The nanobody in this series covers a helical patch on an MmcQ family protein, where two stretches far apart in sequence form a surface of mixed hydrophobic and charged side chains.

Target sequence: MTDTDILFKNKKADIKRLLSYGFIKREKNYIYSAKLVNDQLEMTVIITEAGKLSTEIRDTLSKELYIVHKVSNSYGGFVGKVREEHNRILNDIIKNCFDNDTFKSEYSKLVIEYVRKKYNDELQFLWKKFPDNAVFRRKDSNKWYAALLILQKHKLGLKEDGIVEIIDLRIKPEELISLIDNKKYFPGYHMNKKHWFTICLDGSVPIEEIFSHIDKSYTLAQ

Starting nanobody: EVQLVESGGGLVQPGRSLTLSCAASGFDVFLYRMGWYRQAPGKQRELVAAISIFGTKYADSVKGRFTISRDNAKNSIYLQMNSLRPEDTALYYCARNSLVNRRIADIVWGQGTQVTVSS

Backbone model:
Amino acid sequence: MTDTDILFKNKKADIKRLLSYGFIKREKNYIYSAKLVNDQLEMTVIITEAGKLSTEIRDTLSKELYIVHKVSNSYGGFVGKVREEHNRILNDIIKNCFDNDTFKSEYSKLVIEYVRKKYNDELQFLWKKFPDNAVFRRKDSNKWYAALLILQKHKLGLKEDGIVEIIDLRIKPEELISLIDNKKYFPGYHMNKKHWFTICLDGSVPIEEIFSHIDKSYTLAQ
Amino acid sequence: EVQLVESGGGLVQPGRSLTLSCAASGFDVFLYRMGWYRQAPGKQRELVAAISIFGTKYADSVKGRFTISRDNAKNSIYLQMNSLRPEDTALYYCARNSLVNRRIADIVWGQGTQVTVSS
């Protein structure tokens, strides 16, 4: 994987925002250019139709490719400046033109949009070691009312192979026993199983039912 | 039990306005795609307007004249009908549908309220 591949992992370009940022569509690609180091170099950012990103840097006068190479001595000041400006531009493009695409299921995306519309909350990714774990938290109490995770189906006792995206939600303990069936409603994964339960975001539970559970969890997180 | 109760229909003159109401019970209107449909004599039932958390949709024939709205506190939806025309004459139904995987067979219908536009 290239360094650019690492930076854009779990990111998806928004075409409207690319164009608003200044990308120009050329055939099947989106192209953006910026000057580096007092106009000495020109960086070109290329995003393909498939969403793959690459960059090249050229000398503005000669038009030859600038190949950033390792410099371990005092000459690293210029190369360091080039790296700094290159990465700043890429990070700004990510910030303004790309969305987090960690959770890919239709139901996960609906949950994220529901919470945004109703509660004006965004996912928080709290752990570098667990980039597939995110939470929704109330602004007033700072308490979690939902956790979204990606896990292997066997972790829930399911016989099928593969991964599933899940949501953990709060519940009153007296309601827990009647809800859990280990088919659609599971004991809270990586959560206090007395106060949390798990739903798969795969269509097995109707989305309206999931939204209702989110609202109840939000209330309990006061 | 899921119920939808329409009200506000009646006889009105062309160019006048009318507001339809639909009170829902047994579910939260906020969680569904709610809509108004209408059926004129001898015609198929057609969508007039729909509302969900993700936005609104209107039939072309009513755009700019009709407005759908939702009151979550009263668990109700409304249809404000302005500049009424004789061709708006129909039985108007409140309907609940799913946000995704929408199927006609899964729609929950109200009983309907008659709107008649005549001079």
């Amino acid at each position: 994987m290239t360094d650019t591949d690492i930076l854009f992992k779990n990111k998806k370009a928004d075409i409207k925002r690319l164009l608003s940022y200044g990308f120009i569509k050329r055939e099947k690609n989106y192209i953006y250019s910026a000057k580096l180091v007092n106009d000495q170099l020109e960086m070109t950012v290329i995003i393909t139709e498939a969403g793959k990103l690459s960059t090249e840097i050229r000398d503005t006068l000669s038009k030859e490719l600038y190949i950033v190479h390792k410099v371990s001595n005092s000459y690293g000041g210029f190369v360091g400046k080039v790296r700094e400006e290159h990465n700043r531009i890429l990070n700004d493009i990510i910030k303004n033109c790309f969305d987090n695409d960690t959770f890919k299921s239709e139901y996960s995306k609906l949950v994220i949009e529901y919470v945004r519309k109703k509660y004006n909350d965004e996912l928080q990714f709290l752990w570098k070691k667990f980039p597939d774990n995110a939470v929704f938290r109330r602004k007033d109490s700072n308490k979690w009312y939902a956790a979204l995770l990606i896990l292997q189906k066997h972790k829930l006792g399911l016989k099928e192979d593969g991964i599933v995206e899940i949501i953990d939600l709060r519940i009153k303990p007296e309601e827990l026993i009647s809800l859990i069936d280990n088919k659609k409603y599971f004991p809270g994964y990586h959560m206090n199983k007395k106060h949390w339960f798990t739903i798969c975001l795969d269509g097995s539970v109707p989305i309206e039912e999931i939204f209702s559970h989110i609202d109840k969890s939000y209330t309990l997180a006061q | 039990e899921v119920q939808l109760v329409e009200s506000g229909g009646g006889l009105v003159q062309p160019g006048r306005s009318l507001t339809l109401s639909c009170a829902a019970s047994g579910f939260d209107v906020f969680l569904y795609r709610m809509g108004w449909y209408r059926q004129a004599p001898g015609k198929q039932r057609e969508l007039v307007a729909a509302i969900s958390i993700f936005g609104t949709k209107y039939a072309d024939s009513v755009k700019g004249r009709f407005t759908i709205s939702r009151d979550n506190a009263k668990n109700s939806i409304y249809l404000q009908m302005n500049s009424l025309r004789p061709e708006d004459t129909a039985l108007y139904y409140c309907a609940r549908n799913s946000l995704v995987n929408r199927r006609i067979a899964d729609i929950v219908w109200g009983q309907g309220t008659q709107v008649t536009v005549s001079s």

All structures and binding changes here are computed predictions, not experimental observations. Numbering runs sequentially along each chain, with no antibody scheme. Every change is in the binder and is judged against the parent sequence, meaning the best design so far.

## Trial 1: Phe30Ile and Tyr32Gly

Phe30Ile and Tyr32Gly remove two aromatic rings from CDR1. The starting nanobody cannot be placed reliably on the target, so its contacts are unknown. The pair is predicted to be detrimental to binding. The variant's placement is also uncertain, leaving no structural explanation.

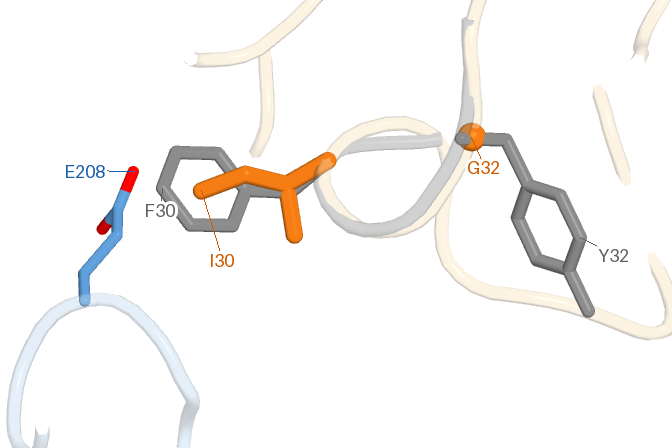
Phe30Ile and Tyr32Gly near target Glu208, with old side chains gray, new ones orange and target residues blue. Throughout, dashed lines are the polar contacts of just the one model drawn; the text counts only contacts that most of the models share.

## Trial 2: Phe30Arg and Val100Gly

Phe30Arg puts a positive charge in CDR1, while Val100Gly strips a side chain from CDR3. Together they weaken predicted affinity. Lost hydrophobic surface could be why, but there is no dependable pose to check.

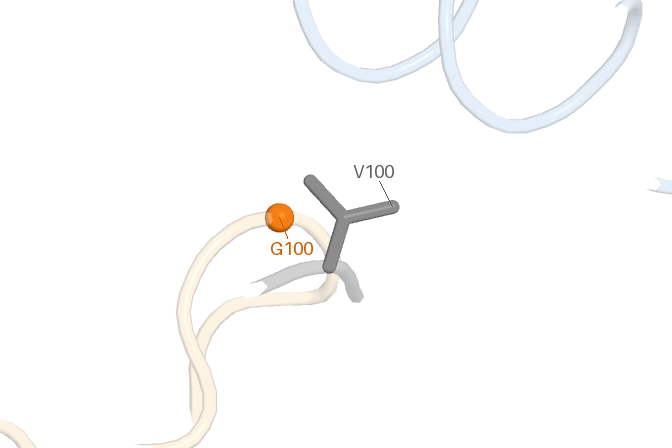
Val100Gly, with no target residue close enough to draw.

## Trial 3: Ile53Asp and Phe54Asn

Ile53Asp and Phe54Asn make two hydrophobic CDR2 residues polar. Modelled binding is diminished. The docking remains unsettled, so a need for nonpolar side chains here is only an inference.

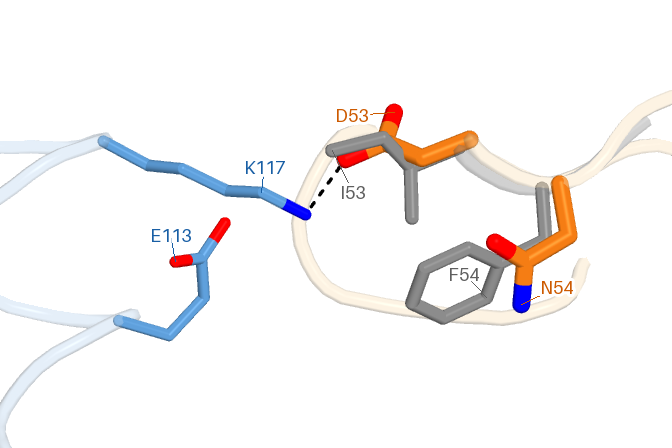
Ile53Asp and Phe54Asn near target Glu113 and Lys117.

## Trial 4: Phe54Arg and Ser98Gln

Phe54Arg adds charge to CDR2, and Ser98Gln lengthens a small polar residue in CDR3. The prediction is reduced binding. Without a trustworthy structure, the cause stays open.

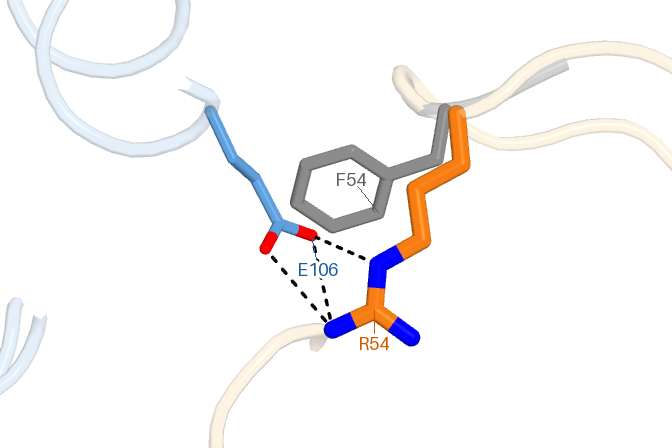
Phe54Arg near target Glu106.

## Trial 5: Tyr32Leu and Leu99Phe

Tyr32Leu takes a ring out of CDR1, and Leu99Phe adds one to CDR3. Grafting both onto the parent sequence is expected to loosen its grip. Again, no reliable contacts explain the result.

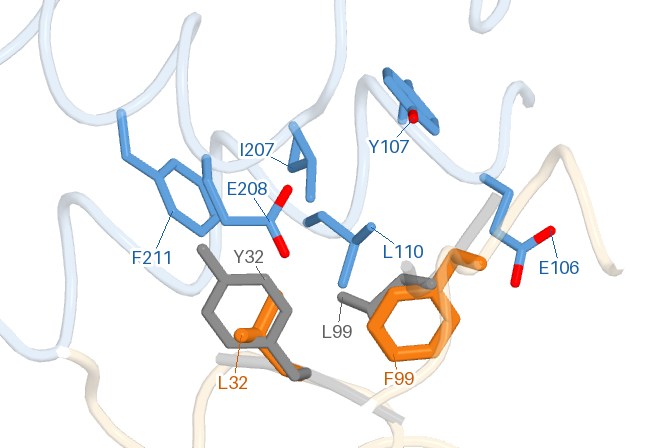
Tyr32Leu and Leu99Phe with target residues including Leu110, Ile207, Glu208 and Phe211.

## Trial 6: Asn97Ser

Asn97Ser shortens a polar side chain at the start of CDR3. The variant shows a predicted affinity gain and becomes the parent sequence. The complex now has a credible pose, yet Ser97 makes no consistent contact with the target. The effect may be indirect, with the smaller residue letting the loop adopt a shape that suits the surface.

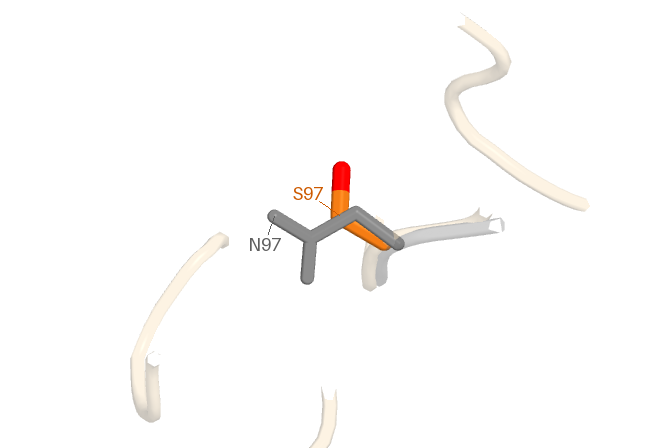
Asn97Ser, with no target residue near enough to show.

## Trial 7: Ile53Trp and Leu99Arg

Ile53Trp enlarges a residue resting on target Tyr114 and Lys117. Leu99Arg charges one that lies against target Ile207, Glu208 and Phe211 and hydrogen-bonds through its backbone to Glu208. The pair is predicted to be strongly detrimental to binding. The defined pose disappears, perhaps from crowding by tryptophan, charge beside hydrophobic residues, or both.

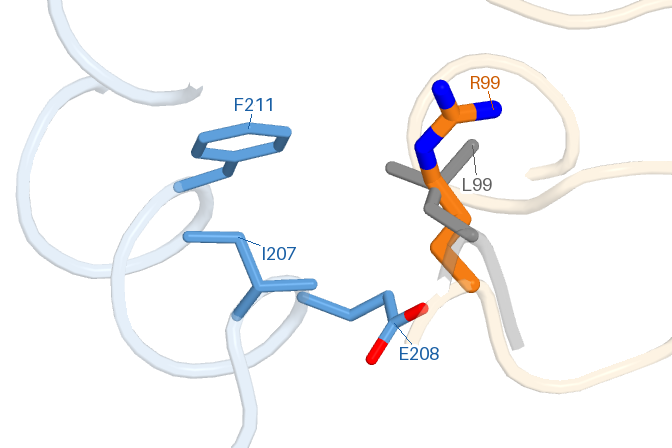
Leu99Arg near target Ile207, Glu208 and Phe211.

## Trial 8: Tyr32Gln

Tyr32Gln replaces the ring that leans on target Glu208 with a flexible amide. This sharply weakens predicted affinity, and the binder's position becomes uncertain. Glutamine can still form hydrogen bonds, so the missing ingredient is probably tyrosine's broad, rigid packing surface.

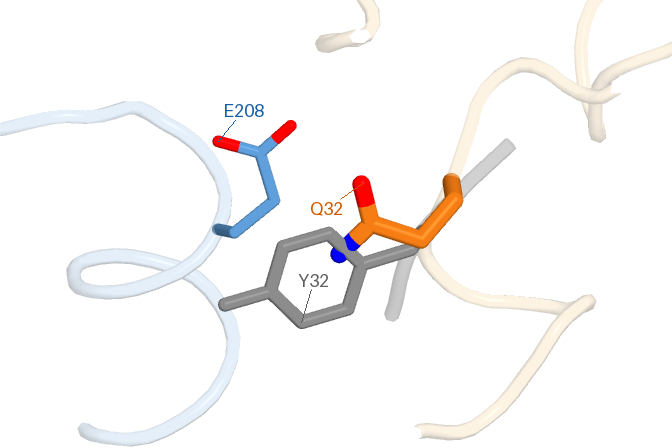
Tyr32Gln beside target Glu208.

## Trial 9: Ser98Gly

Ser98Gly removes the hydroxyl that hydrogen-bonds to target Glu208. Computed binding is diminished, and no clear pose remains. A hydroxyl is a good donor to a carboxylate, so losing it is a plausible cause, though glycine may also make the loop floppier.

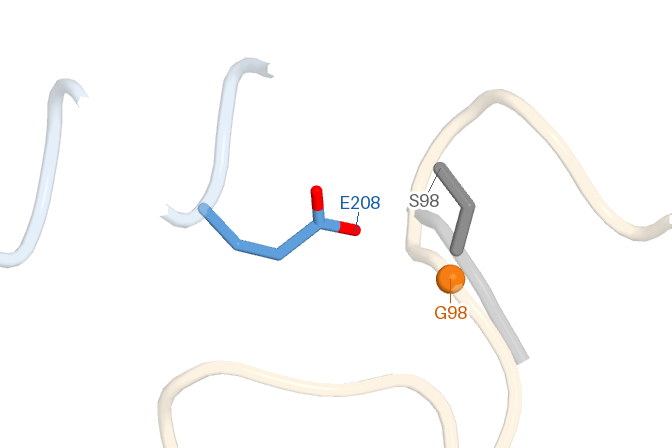
Ser98Gly beside target Glu208.

## Trial 10: Phe30Trp and Phe54His

Phe30Trp enlarges the ring lying on target Tyr114 and Lys118. Phe54His puts a more polar ring where the binder meets target Leu110 and Glu113. The prediction is greatly reduced binding, with no settled placement. Aromatic character alone seems insufficient at one or both sites.

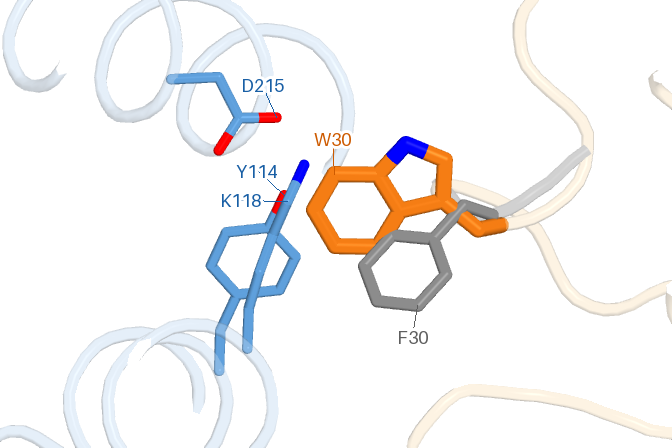
Phe30Trp near target Tyr114, Lys118 and Asp215.

## Trial 11: Tyr32Lys and Ile53Gln

Tyr32Lys swaps the ring on target Glu208 for a positive charge, and Ile53Gln makes the residue touching target Tyr114 and Lys117 polar. Adding both is expected to loosen the grip severely. The variant cannot be docked with confidence. Any attraction between lysine and Glu208 apparently fails to repay the lost packing.

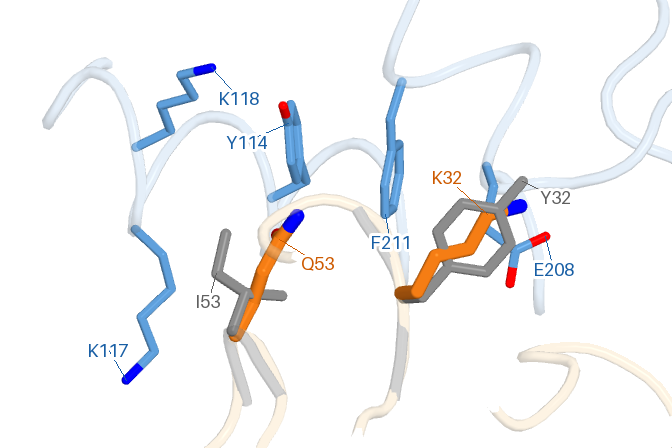
Tyr32Lys and Ile53Gln with target residues including Tyr114, Lys117 and Glu208.

## Trial 12: Tyr32Phe and Ser98Arg

Tyr32Phe and Ser98Arg alter two partners of target Glu208, one packed against it and one hydrogen-bonded to it. The result is a large predicted affinity loss and an unreliable pose. Arginine may be too long for serine's place, but the missing tyrosine hydroxyl could matter too.

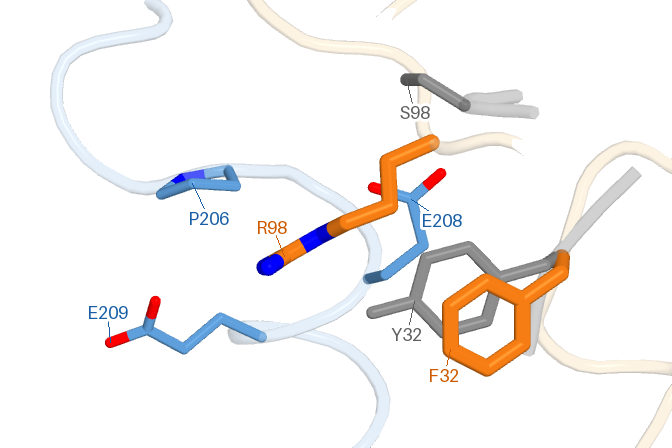
Tyr32Phe and Ser98Arg near target Pro206, Glu208 and Glu209.

## Trial 13: Leu31Val and Leu99Val

Leu31Val trims a residue touching target Tyr114, Phe211 and Ser212, and Leu99Val trims the one against target Ile207, Glu208 and Phe211. The pair is predicted to benefit binding, and both changes carry forward.

Val31 keeps target Tyr114 and Phe211, while Val99 retains only the backbone hydrogen bond to Glu208. Binder Asp28 also comes near the like-charged target Asp215. These contacts do not explain the gain, although compact, beta-branched valines might steady the loops.

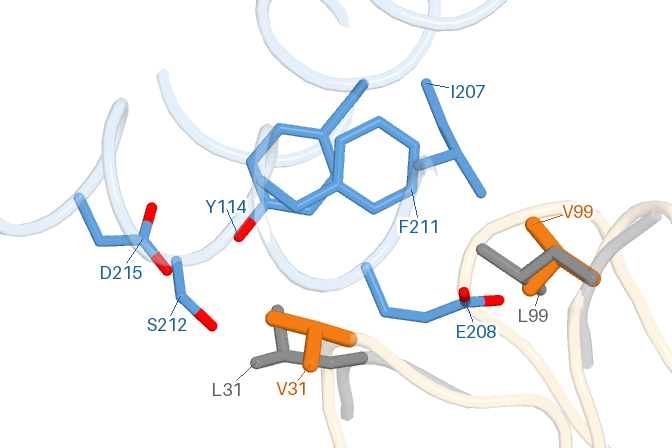
Leu31Val and Leu99Val with target residues including Tyr114, Glu208 and Phe211.

## Trial 14: Phe54Leu and Val99His

Phe54Leu shrinks a residue now touching target Leu110, Glu113 and Phe211. Val99His puts a polar ring where only the backbone engages target Glu208. Together they improve predicted affinity and join the parent sequence.

His99 keeps the backbone bond, adds another hydrogen bond to Glu208 and rests against target Phe211. Leu54 touches only target Leu110, while binder Ile53 gains packing with target Glu113 and a backbone hydrogen bond to Lys117. Histidine seems well suited to a carboxylate beside an aromatic ring, but closer seating of CDR2 could equally account for the gain.

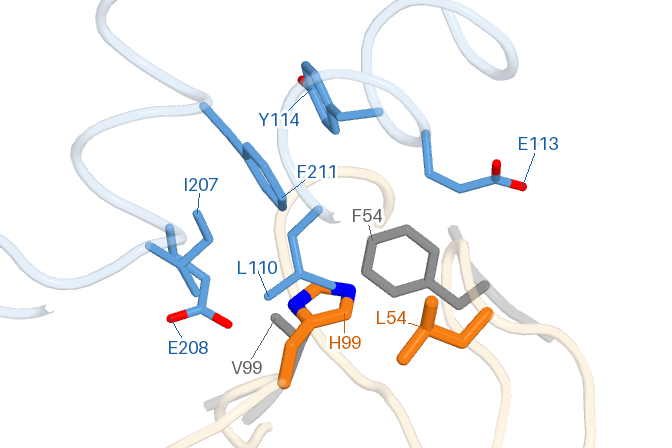
Phe54Leu and Val99His with target residues including Leu110, Glu113, Glu208 and Phe211.

## Trial 15: Val31Leu

Val31Leu restores leucine where valine now touches target Glu208 and Phe211. Modelled binding is about the same, so the parent sequence keeps valine. Leu31 meets target Tyr114 and Phe211, and binder His99 reaches target Leu110, but binder Asp28 loses a salt bridge to target Lys118. These differences may roughly cancel.

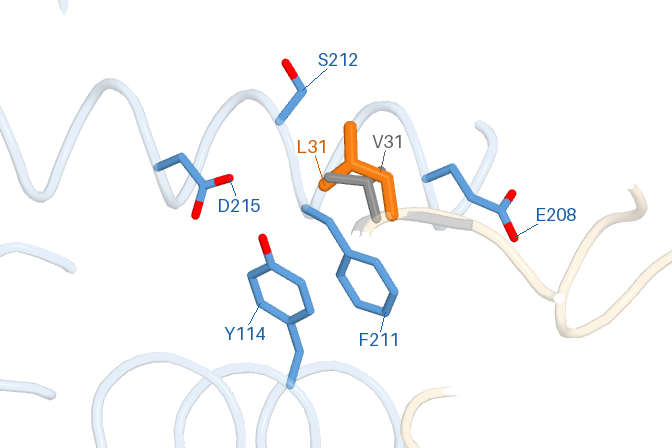
Val31Leu with target residues including Tyr114, Glu208 and Phe211.

## Trial 16: Phe30Arg

Phe30Arg, this time alone, replaces the ring nestled against target Tyr114, Lys117 and Lys118. The prediction is much weaker binding.

The binder shifts, and Arg30 forms a salt bridge with target Glu208 instead. Leu54 picks up target Glu113, but Asp28, Val31 and Ile53 lose their respective contacts with target Lys118, Phe211 and Glu113. Arginine probably suits a site flanked by lysines poorly, and its new salt bridge does not appear to compensate.

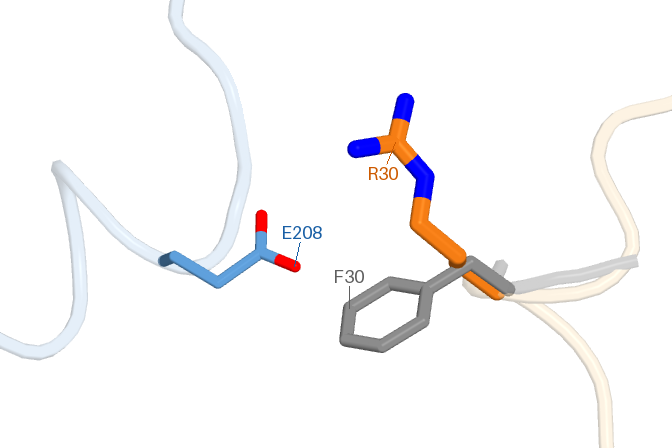
Phe30Arg near target Glu208.

## Trial 17: Ser98Gly

Ser98Gly again removes a hydrogen bond to target Glu208, now with His99 next door. The predicted affinity loss is large, and the pose becomes uncertain. Histidine's bond to the same glutamate apparently cannot replace what serine provides.

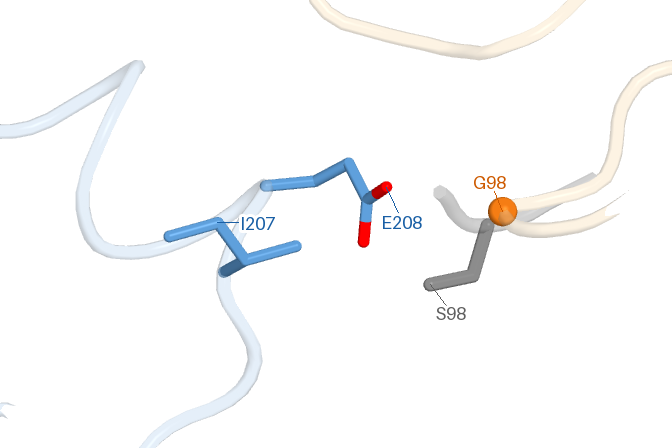
Ser98Gly near target Ile207 and Glu208.

## What the target favors

The best design comes from trial 14 and carries Leu31Val, Phe54Leu, Asn97Ser and Leu99His. It is predicted to bind far better than the start, with a confidently modelled interface.

Final sequence: EVQLVESGGGLVQPGRSLTLSCAASGFDVFVYRMGWYRQAPGKQRELVAAISILGTKYADSVKGRFTISRDNAKNSIYLQMNSLRPEDTALYYCARSSHVNRRIADIVWGQGTQVTVSS

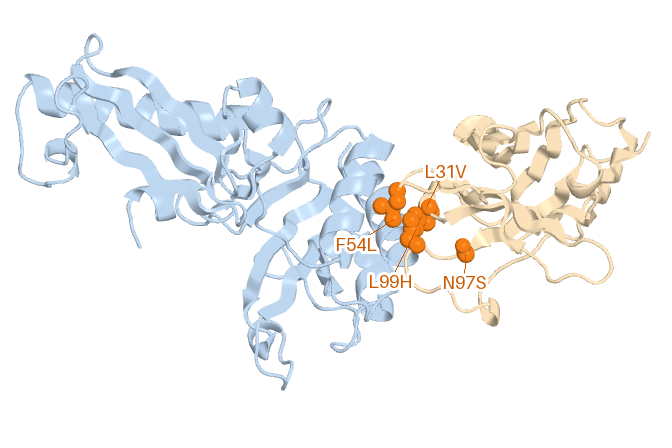
The final complex, with the target pale blue, the binder pale orange and side chains that differ from the start as orange spheres.

The predictions favor hydrophobic side chains along the target helix running from Glu106 to Lys118. Binder Phe30 and Ile53 share target Tyr114 and Lys117, Leu54 covers target Leu110, and Val100 meets target Glu106 and Tyr107. At binder position 31, either valine or leucine serves against target Phe211. Binder Asp28 pairs with target Lys118 despite the nearby Asp215, though no trial changes it.

Around target Glu208, they favor a tyrosine at binder position 32 for packing, a small hydrogen-bond donor at 98, and a histidine at 99 that both bonds and packs, although that histidine is tested only alongside Leu54. Serine is preferred to asparagine at 97 even without a steady contact.

The clearest things to avoid, each predicted to hurt on its own, are arginine at 30, glutamine at 32 and glycine at 98. Paired changes also caution against tryptophan at 30 or 53, polar residues at 53 and 54, and adding positive charge merely because Glu208 is close.